Single-residue edits to an antibody Fv modeled against NrdH-redoxin

The binder, an antibody Fv, covered a loop-rich surface of NrdH-redoxin from Actinomycetota. This surface took in the N-terminal segment, the region around the cysteine-proline-phenylalanine-cysteine motif and a neighboring helix bearing a tryptophan. All structures and effects on binding described here came from computational prediction, and none was measured in the laboratory.

Target sequence: MRPWLCPAVTAHEPSSPGSPGSPAPAAPVPTPDVTVYWRPGCPFCTSLFRQLERAEVEHTRVNIWEDPEAAAVVRSIARGNETVPTVVVGGPGGVGLVNPNVAEILAAAGHR

Starting design: VH: QVQLQESGPGLVKPSQTLSLTCSFSGFLFNTLDLLLGWIRQPSGKGLEWLAYISHQGSTSYNPSLKSRLTISKDTSKNQVSLKITSVTAADTAVYFCARSYHMVLDYWGQGTLVTVSS VL: DIQMTQSTSSLSASVGDRVTITCRASQRIDNFLAWYQQKPGKAVKLLIYYASNLQSGVPSRFSGSGSGTDYTLTISSLQQEDFATYFCQQHYMFPETFGQGTKLEIK

Predicted complex (target, then binder):
């Protein structure tokens, strides 16, 4: 039987991707920021963390219980709900994804 | 064998601070999949979630009460505590300690009655 | 917040009866529904999670069903130790909320 699930929402569609940046030839290729909004006690959050670690995808973890502004970002993406995990790719104002898998995160980051 | 046991004052006067302690055993409080928390039940009424705490000390509070609540832990004693300030008769309830595993409360204590009365 | 309603506050039944307790959510909760058993002076027990999954150590006479907003707990052949209060809880959306409870009494 399947273990569980954070509040609400395999039903949300990912937002459209933002425009990708092009790297400058003399500087390191900019890596899109992957930010994972999460909360303690959320099994989807811990599952996504393991998947990202196995895929060697760098990411920042932001606990919405300790950051009211982060909780507000989640509400702006998840139709007013504090649904986690919620992922933003490309920094502030980037592509928001509700409960994505790693493939969806990499696609938003411009990876195939 | 997972066990949780509440300890509380029984009787508290209005305007005072209510202090509760939960002693737990039979598991390690050391993963992100677990929370410890407090739920209360006024007589003849439903259950009301109050607060959760993670093993790393991250906390969440019921917004309707959050200005009056403080949850804390003492890892060395396997204890979690709750304080409620400025109590009134509306805070009279049975108070339960419980463990959340994957958002479900899989183990509870037997509860402790707290009465707020002059 | 998601409001959980158990429309029946008290139910009378006899040992051996099939008993059904209902719970309704104010919005869809996609099977994120748990059932608990409460007896005075004892620790609350988790019976069912995710609408239909039986918690380890819970007798097989307990079962859960439902979808969307409407969920049921069924006891297929009531035993003497099953007289208790039963609560539902949604675990779909934080904060997790509870029904008011249904007290199951001896007829």
């Amino acid at each position: 039987m399947r273990p569980w699930l954070c509040p609400a929402v395999t039903a949300h569609e990912p937002s459209s991707p933002g425009s990708p940046g092009s790297p400058a030839p003399a500087a390191p290729v900019p890596t899109p920021d992957v930010t994972v909004y999460w909360r303690p006690g959320c099994p989807f959050c811990t599952s996504l963390f393991r998947q990202l670690e196995r895929a060697e995808v760098e990411h920042t973890r932001v606990n919405i219980w300790e950051d009211p502004e982060a909780a507000a970002v989640v509400r702006s993406i998840a139709r007013g709900n504090e649904t986690v995990p919620t992922v933003v790719v490309g920094g502030p104002g980037g592509v928001g994804l509700v409960n994505p898998n790693v493939a969806e995160i990499l696609a938003a980051a411009g990876h195939r | 064998q997972v066990q949780l046991q509440e300890s509380g004052p029984g009787l508290v006067k209005p305007s005072q601070t209510l202090s509760l302690t939960c002693s737990f055993s039979g598991f390690l409080f050391n993963t992100l999949d677990l929370l410890l928390g407090w739920i209360r039940q006024p007589s003849g009424k439903g259950l009301e979630w109050l607060a959760y705490i993670s093993h790393q000390g991250s906390t969440s509070y019921n917004p309707s009460l959050k200005s009056r609540l403080t949850i804390s832990k003492d890892t060395s004693k396997n204890q979690v505590s709750l304080k409620i300030t400025s109590v009134t008769a509306a805070d009279t309830a049975v108070y339960f300690c419980a463990r959340s595993y994957h958002m479900v409360l899989d183990y509870w204590g037997q509860g402790t009655l707290v009465t707020v009365s002059s | 917040d998601i409001q959980m309603t158990q429309s029946t506050s008290s139910l009378s039944a006899s040992v051996g009866d099939r008993v059904t307790i209902t719970c309704r959510a104010s919005q869809r909760i996609d099977n994120f529904l748990a059932w608990y058993q409460q007896k005075p002076g004892k620790a609350v027990k988790l019976l069912i999670y995710y609408a239909s999954n039986l918690q380890s150590g819970v007798p097989s006479r307990f079962s859960g069903s439902g979808s969307g907003t409407d969920y049921t707990l069924t006891i297929s052949s009531l035993q003497q130790e099953d007289f208790a209060t039963y609560f539902c809880q949604q675990h779909y959306m934080f904060p997790e909320t509870f029904g008011q409870g249904t007290k199951l009494e001896i007829k």

Residues were numbered sequentially along each chain, without an antibody numbering scheme. In the starting model, heavy-chain L32 lay against target W38 and T46 and shared a backbone hydrogen bond with target G41. Heavy-chain D33 hydrogen-bonded to target T46, and heavy-chain S58 to target N63 and E66. The light chain met the target's N-terminal segment, R39 and W65. Each mutant was made from and compared with the working design, meaning the best design up to that point.

Heavy-chain L35->R replaced a CDR-H1 leucine that rested against target P40, G41 and W65. Modeling suggested that, upon this edit, the binder lost affinity for the target, and leucine was kept. The mutant could not be placed reliably on the target. A longer, charged side chain was probably a poor match for a patch formed by a proline ring, a glycine backbone and an indole.

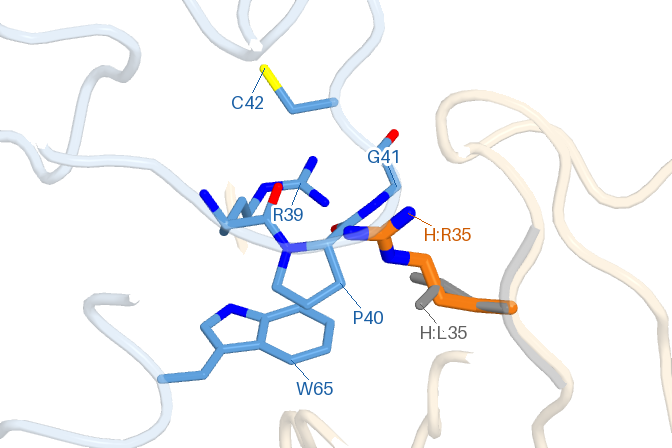
Heavy-chain L35->R is overlaid on the earlier pose, with the old side chain in gray, the new one in orange and target R39, P40, G41, C42 and W65 in blue. Dashes in these pictures mark polar contacts in a single prediction; only those that persist from model to model count as bonds in the text.

Light-chain F32->H changed a CDR-L1 ring that contacted target W4 and L5. Predicted affinity after the edit stood below that of the working design, which remained as it was. No dependable binding geometry emerged. Histidine is smaller and more polar than phenylalanine, and it may have covered these hydrophobic residues less well.

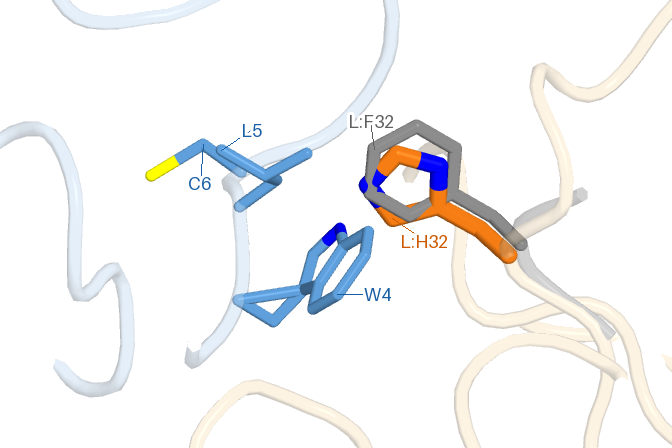
Light-chain F32->H is overlaid on the earlier pose beside target W4, L5 and C6.

Light-chain Y50->F removed the hydroxyl from a CDR-L2 tyrosine that leaned on target W4. The edit was expected to leave affinity essentially intact and was not carried forward. The phenylalanine made no consistent contact, and light-chain F32 also lost its contact with target W4. That both could go at little cost suggested that they contributed little.

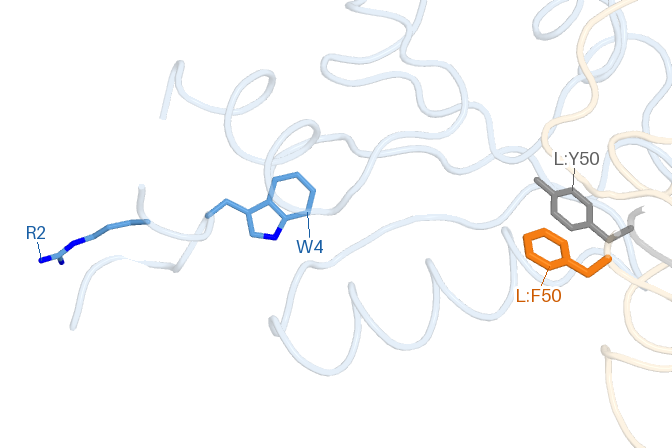
Light-chain Y50->F is shown with target R2 and W4.

Heavy-chain H102->G removed a CDR-H3 side chain that sat against target P43. Relative to the working design, the edit strengthened the modeled association with the target, and it was adopted. The glycine only grazed target W4, L5, G41 and P43, while the adjacent heavy-chain M103 gained a contact with target R39. Less bulk, or the extra backbone freedom of glycine, may have let the loop settle more comfortably.

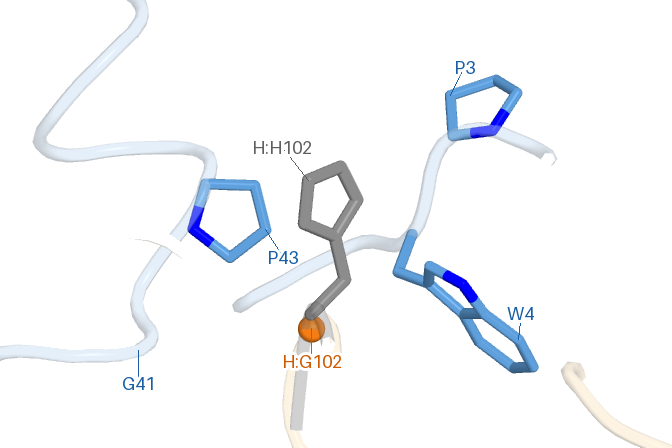
Heavy-chain H102->G is shown with target P3, W4, G41 and P43.

Heavy-chain Y52->W enlarged a CDR-H2 aromatic residue that touched target W65. In the predictions, the edit seemed to leave affinity intact, so tyrosine stayed. The new tryptophan also contacted target W65. Either ring apparently served this contact, with no evident benefit from the larger surface.

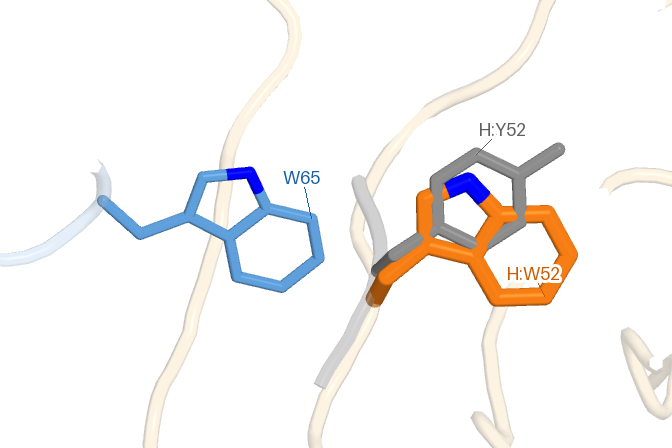
Heavy-chain Y52->W is shown with target W65.

Light-chain E96->W replaced the CDR-L3 glutamate that formed a salt bridge with target R39. Modeling suggested that the binder lost a great deal of affinity, and the edit was discarded. The mutant's position on the target was uncertain. The edit both removed a complementary charge and put a bulky ring near the arginine, and the effect of crowding could not be separated from that of charge.

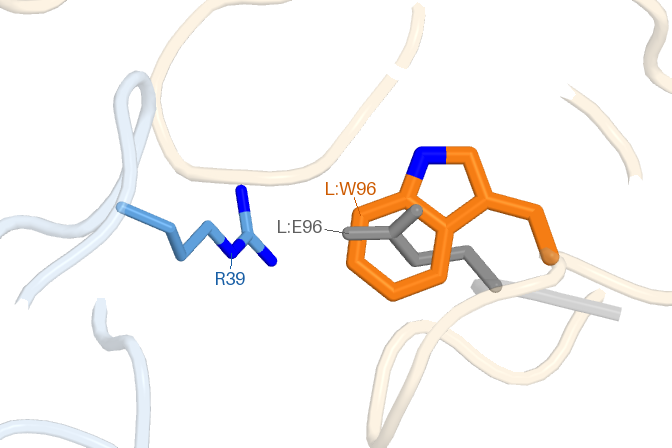
Light-chain E96->W is overlaid on the earlier pose beside target R39.

Heavy-chain G102->R returned to the CDR-H3 glycine that skimmed target W4, L5, G41 and P43. Computed affinity after the edit stood far below that of the working design, and glycine was retained. No well-defined complex was obtained. Since glycine had outperformed both histidine and arginine, the likeliest reading was that this position had little room for a large side chain.

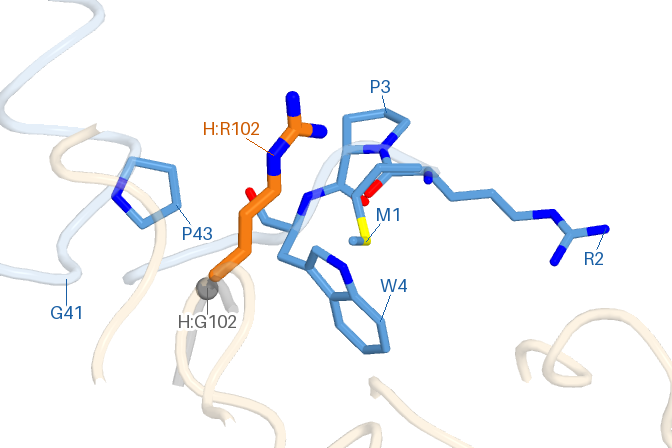
Heavy-chain G102->R is overlaid on the earlier pose among target M1, R2, P3, W4, G41 and P43.

Light-chain S56->L altered a CDR-L2 serine that had no persistent contact with the target. The edit was expected to leave affinity about where it was and was not kept. Leucine likewise found no partner, although light-chain H91 picked up a contact with target W4. The position was probably too peripheral for added hydrophobic surface to matter.

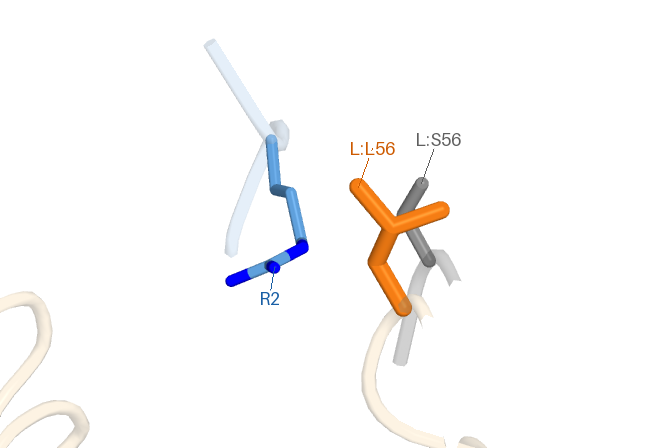
Light-chain S56->L is shown with target R2.

Heavy-chain R99->L replaced an arginine at the base of CDR-H3 that made no regular contact with the target. Relative to the working design, the edit greatly weakened the predicted association, and arginine stayed. The model gave no trustworthy placement for the mutant, and target contacts did not explain the loss. An arginine here often supports the shape of CDR-H3 in antibodies, so an indirect effect was plausible.

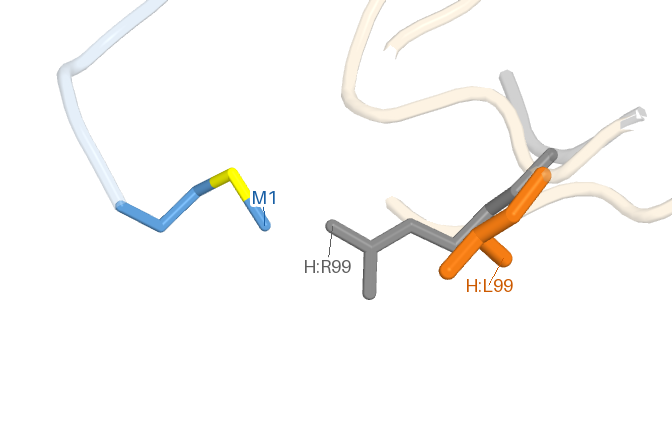
Heavy-chain R99->L is overlaid on the earlier pose with target M1.

Heavy-chain S60->Y put an aromatic ring in place of a CDR-H2 serine that lay against target W65. The edit seemed to diminish modeled affinity sharply and was set aside. The mutant's contacts could not be assigned with confidence. Heavy-chain L35 and Y52 and light-chain F94 already surrounded target W65, which may have left no space for a tyrosine.

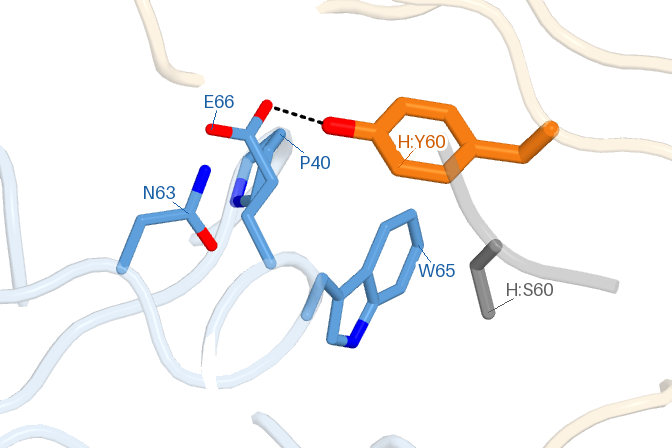
Heavy-chain S60->Y is shown with target P40, N63, W65 and E66.

Heavy-chain T31->D introduced a negative charge at a CDR-H1 position with no lasting target contact. Modeling suggested that, upon this edit, the binder gained affinity, and the mutant became the working design. The aspartate did not engage the target either, but heavy-chain D33 gained a contact with target P43, and the salt bridge between light-chain E96 and target R39 disappeared. A small adjustment of CDR-H1 may have been responsible. The salt bridge thus appeared dispensable, which pointed toward bulk as the problem with light-chain E96->W.

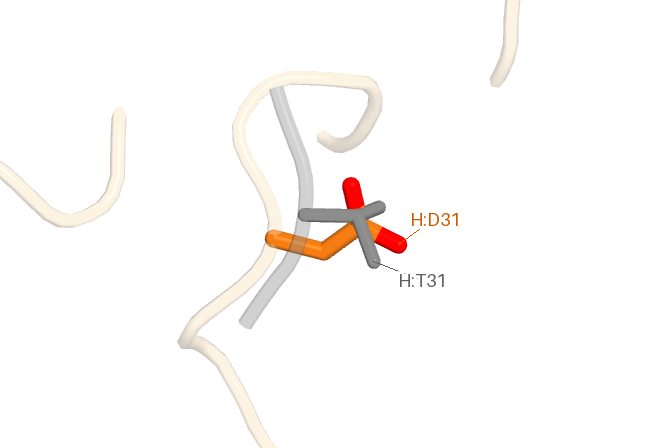
Heavy-chain T31->D is shown, with no target residue near enough to be drawn.

Light-chain N53->M changed a CDR-L2 asparagine that brushed target P3. Predicted affinity after the edit stood about level with that of the working design, and asparagine remained. Methionine made the same glancing contact, so its longer, nonpolar side chain presumably buried little additional surface.

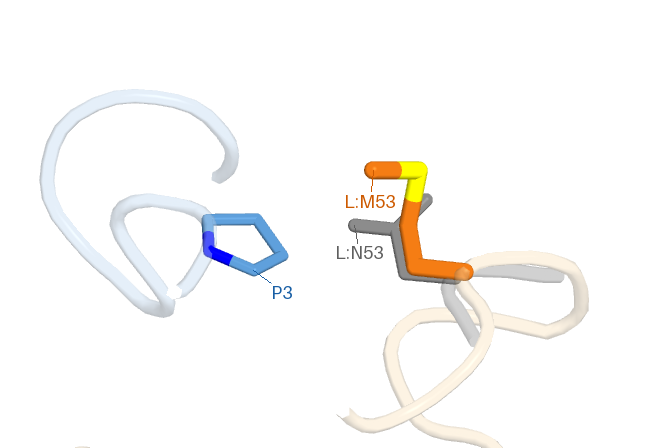
Light-chain N53->M is shown near target P3, with the earlier binder overlaid on the new pose.

Heavy-chain M103->W replaced a CDR-H3 methionine that at this stage lay against target R39. The edit was expected to leave affinity roughly intact and was not taken forward. The binder shifted on the target, and the tryptophan contacted target C6, C42, P43 and F44. These contacts may merely have compensated for what the shift gave up.

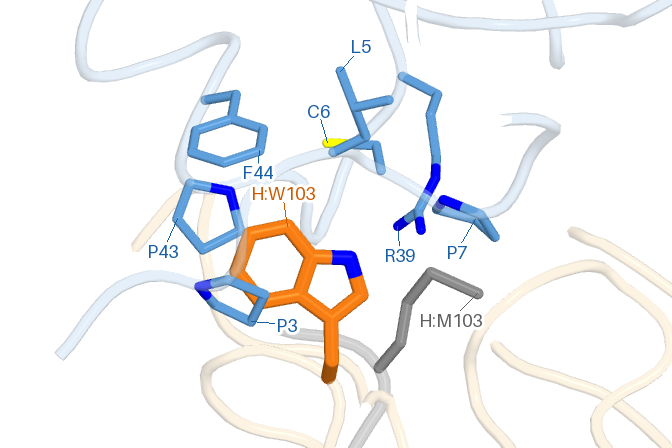
Heavy-chain M103->W is shown with target P3, L5, C6, P7, R39, P43 and F44.

Heavy-chain L34->M exchanged a CDR-H1 leucine that had no stable contact with the target. Relative to the working design, the edit strengthened the computed association, and it was carried forward. Methionine made only faint contact with target G41, while heavy-chain M103 traded its contact with target R39 for one with target P43. The flexible, unbranched side chain may have altered how the heavy-chain loops fitted together, since its own contact hardly accounted for the gain.

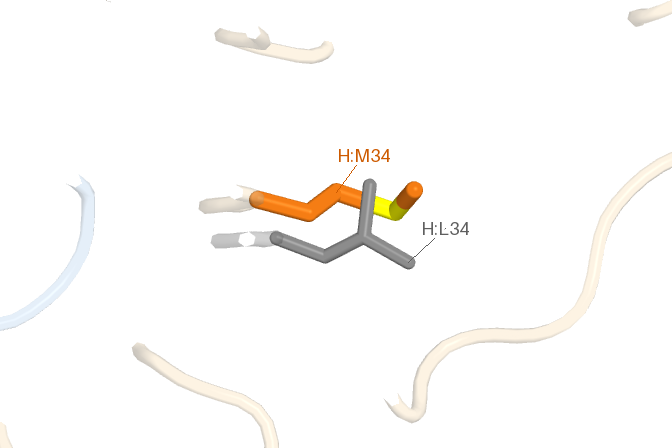
Heavy-chain L34->M is shown, with no target residue close enough to appear.

Heavy-chain L35->W revisited the CDR-H1 leucine lying against target P40, G41 and W65. The edit seemed to diminish predicted affinity severely, and leucine was again kept. No reliable bound arrangement was found. Both a charged and an aromatic replacement had now fared worse, suggesting a snug site suited to a nonpolar side chain of moderate size.

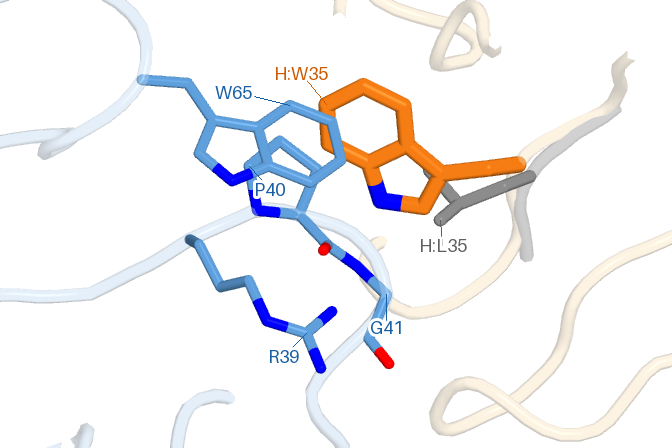
Heavy-chain L35->W is overlaid on the earlier pose beside target R39, P40, G41 and W65.

Light-chain N53->L replaced the CDR-L2 asparagine, which by then had no consistent target contact. Modeling suggested that the binder retained about the same affinity, and the working design was unchanged. Leucine made no regular contact either. Elsewhere, light-chain F32 gained a contact with target F44, and heavy-chain M103 lost one with target C6. As with methionine, a nonpolar side chain at this edge of the interface appeared to offer nothing.

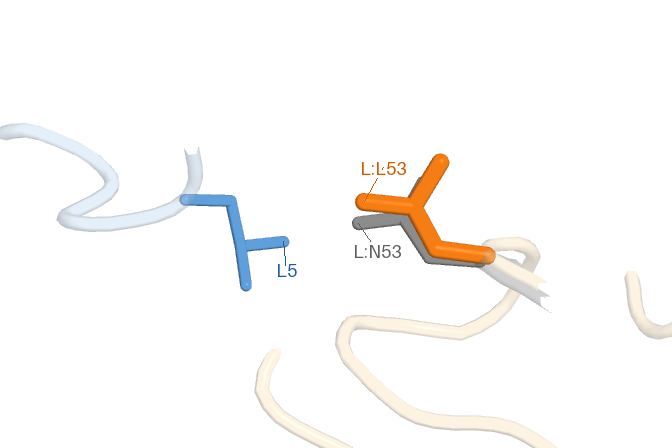
Light-chain N53->L is shown near target L5, with the earlier binder overlaid on the new pose.

The best design overall carried heavy-chain T31->D + L34->M + H102->G with an unchanged light chain. Its predicted binding ranked far above that of the starting design, and its interface was modeled with confidence.

Final design: VH: QVQLQESGPGLVKPSQTLSLTCSFSGFLFNDLDMLLGWIRQPSGKGLEWLAYISHQGSTSYNPSLKSRLTISKDTSKNQVSLKITSVTAADTAVYFCARSYGMVLDYWGQGTLVTVSS VL: DIQMTQSTSSLSASVGDRVTITCRASQRIDNFLAWYQQKPGKAVKLLIYYASNLQSGVPSRFSGSGSGTDYTLTISSLQQEDFATYFCQQHYMFPETFGQGTKLEIK

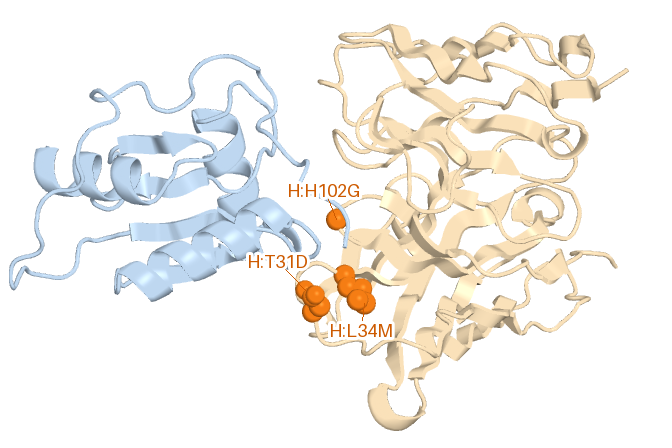
The whole final complex is shown with the target in pale blue, the binder in pale orange and the side chains that differ from the start as orange spheres.

In the final model, heavy-chain L32, D33 and L35 covered target W38, P40, G41, P43 and T46, with hydrogen bonds to target G41 and T46. Heavy-chain S54 also met target P40, and heavy-chain M103 met target C6 and P43. Target W65 was surrounded by heavy-chain L35, Y52 and S60 and by light-chain F94, which also reached target R39, while heavy-chain S58 hydrogen-bonded to target N63 and E66. Light-chain F32, Y49 and Y50 lay along the target's N-terminal segment, and light-chain Q55 hydrogen-bonded to target R2. Several of these positions were never edited, so their importance rested on the modeled contacts alone.

For this target, the predictions favored a close, largely nonpolar fit supported by hydrogen bonds. On the heavy chain, that meant leucine at 35, a small residue at 60, glycine at 102, tyrosine or tryptophan at 52, and methionine or tryptophan at 103. They also favored heavy-chain D31, M34 and R99, which probably acted through loop shape. On the light chain, they preferred phenylalanine to histidine at 32 and gave no reward for more hydrophobic residues at 50, 53 or 56. They weighed most heavily against exchanging heavy-chain R99 for leucine and against adding bulk at heavy-chain 35, 60 or 102 or at light-chain 96.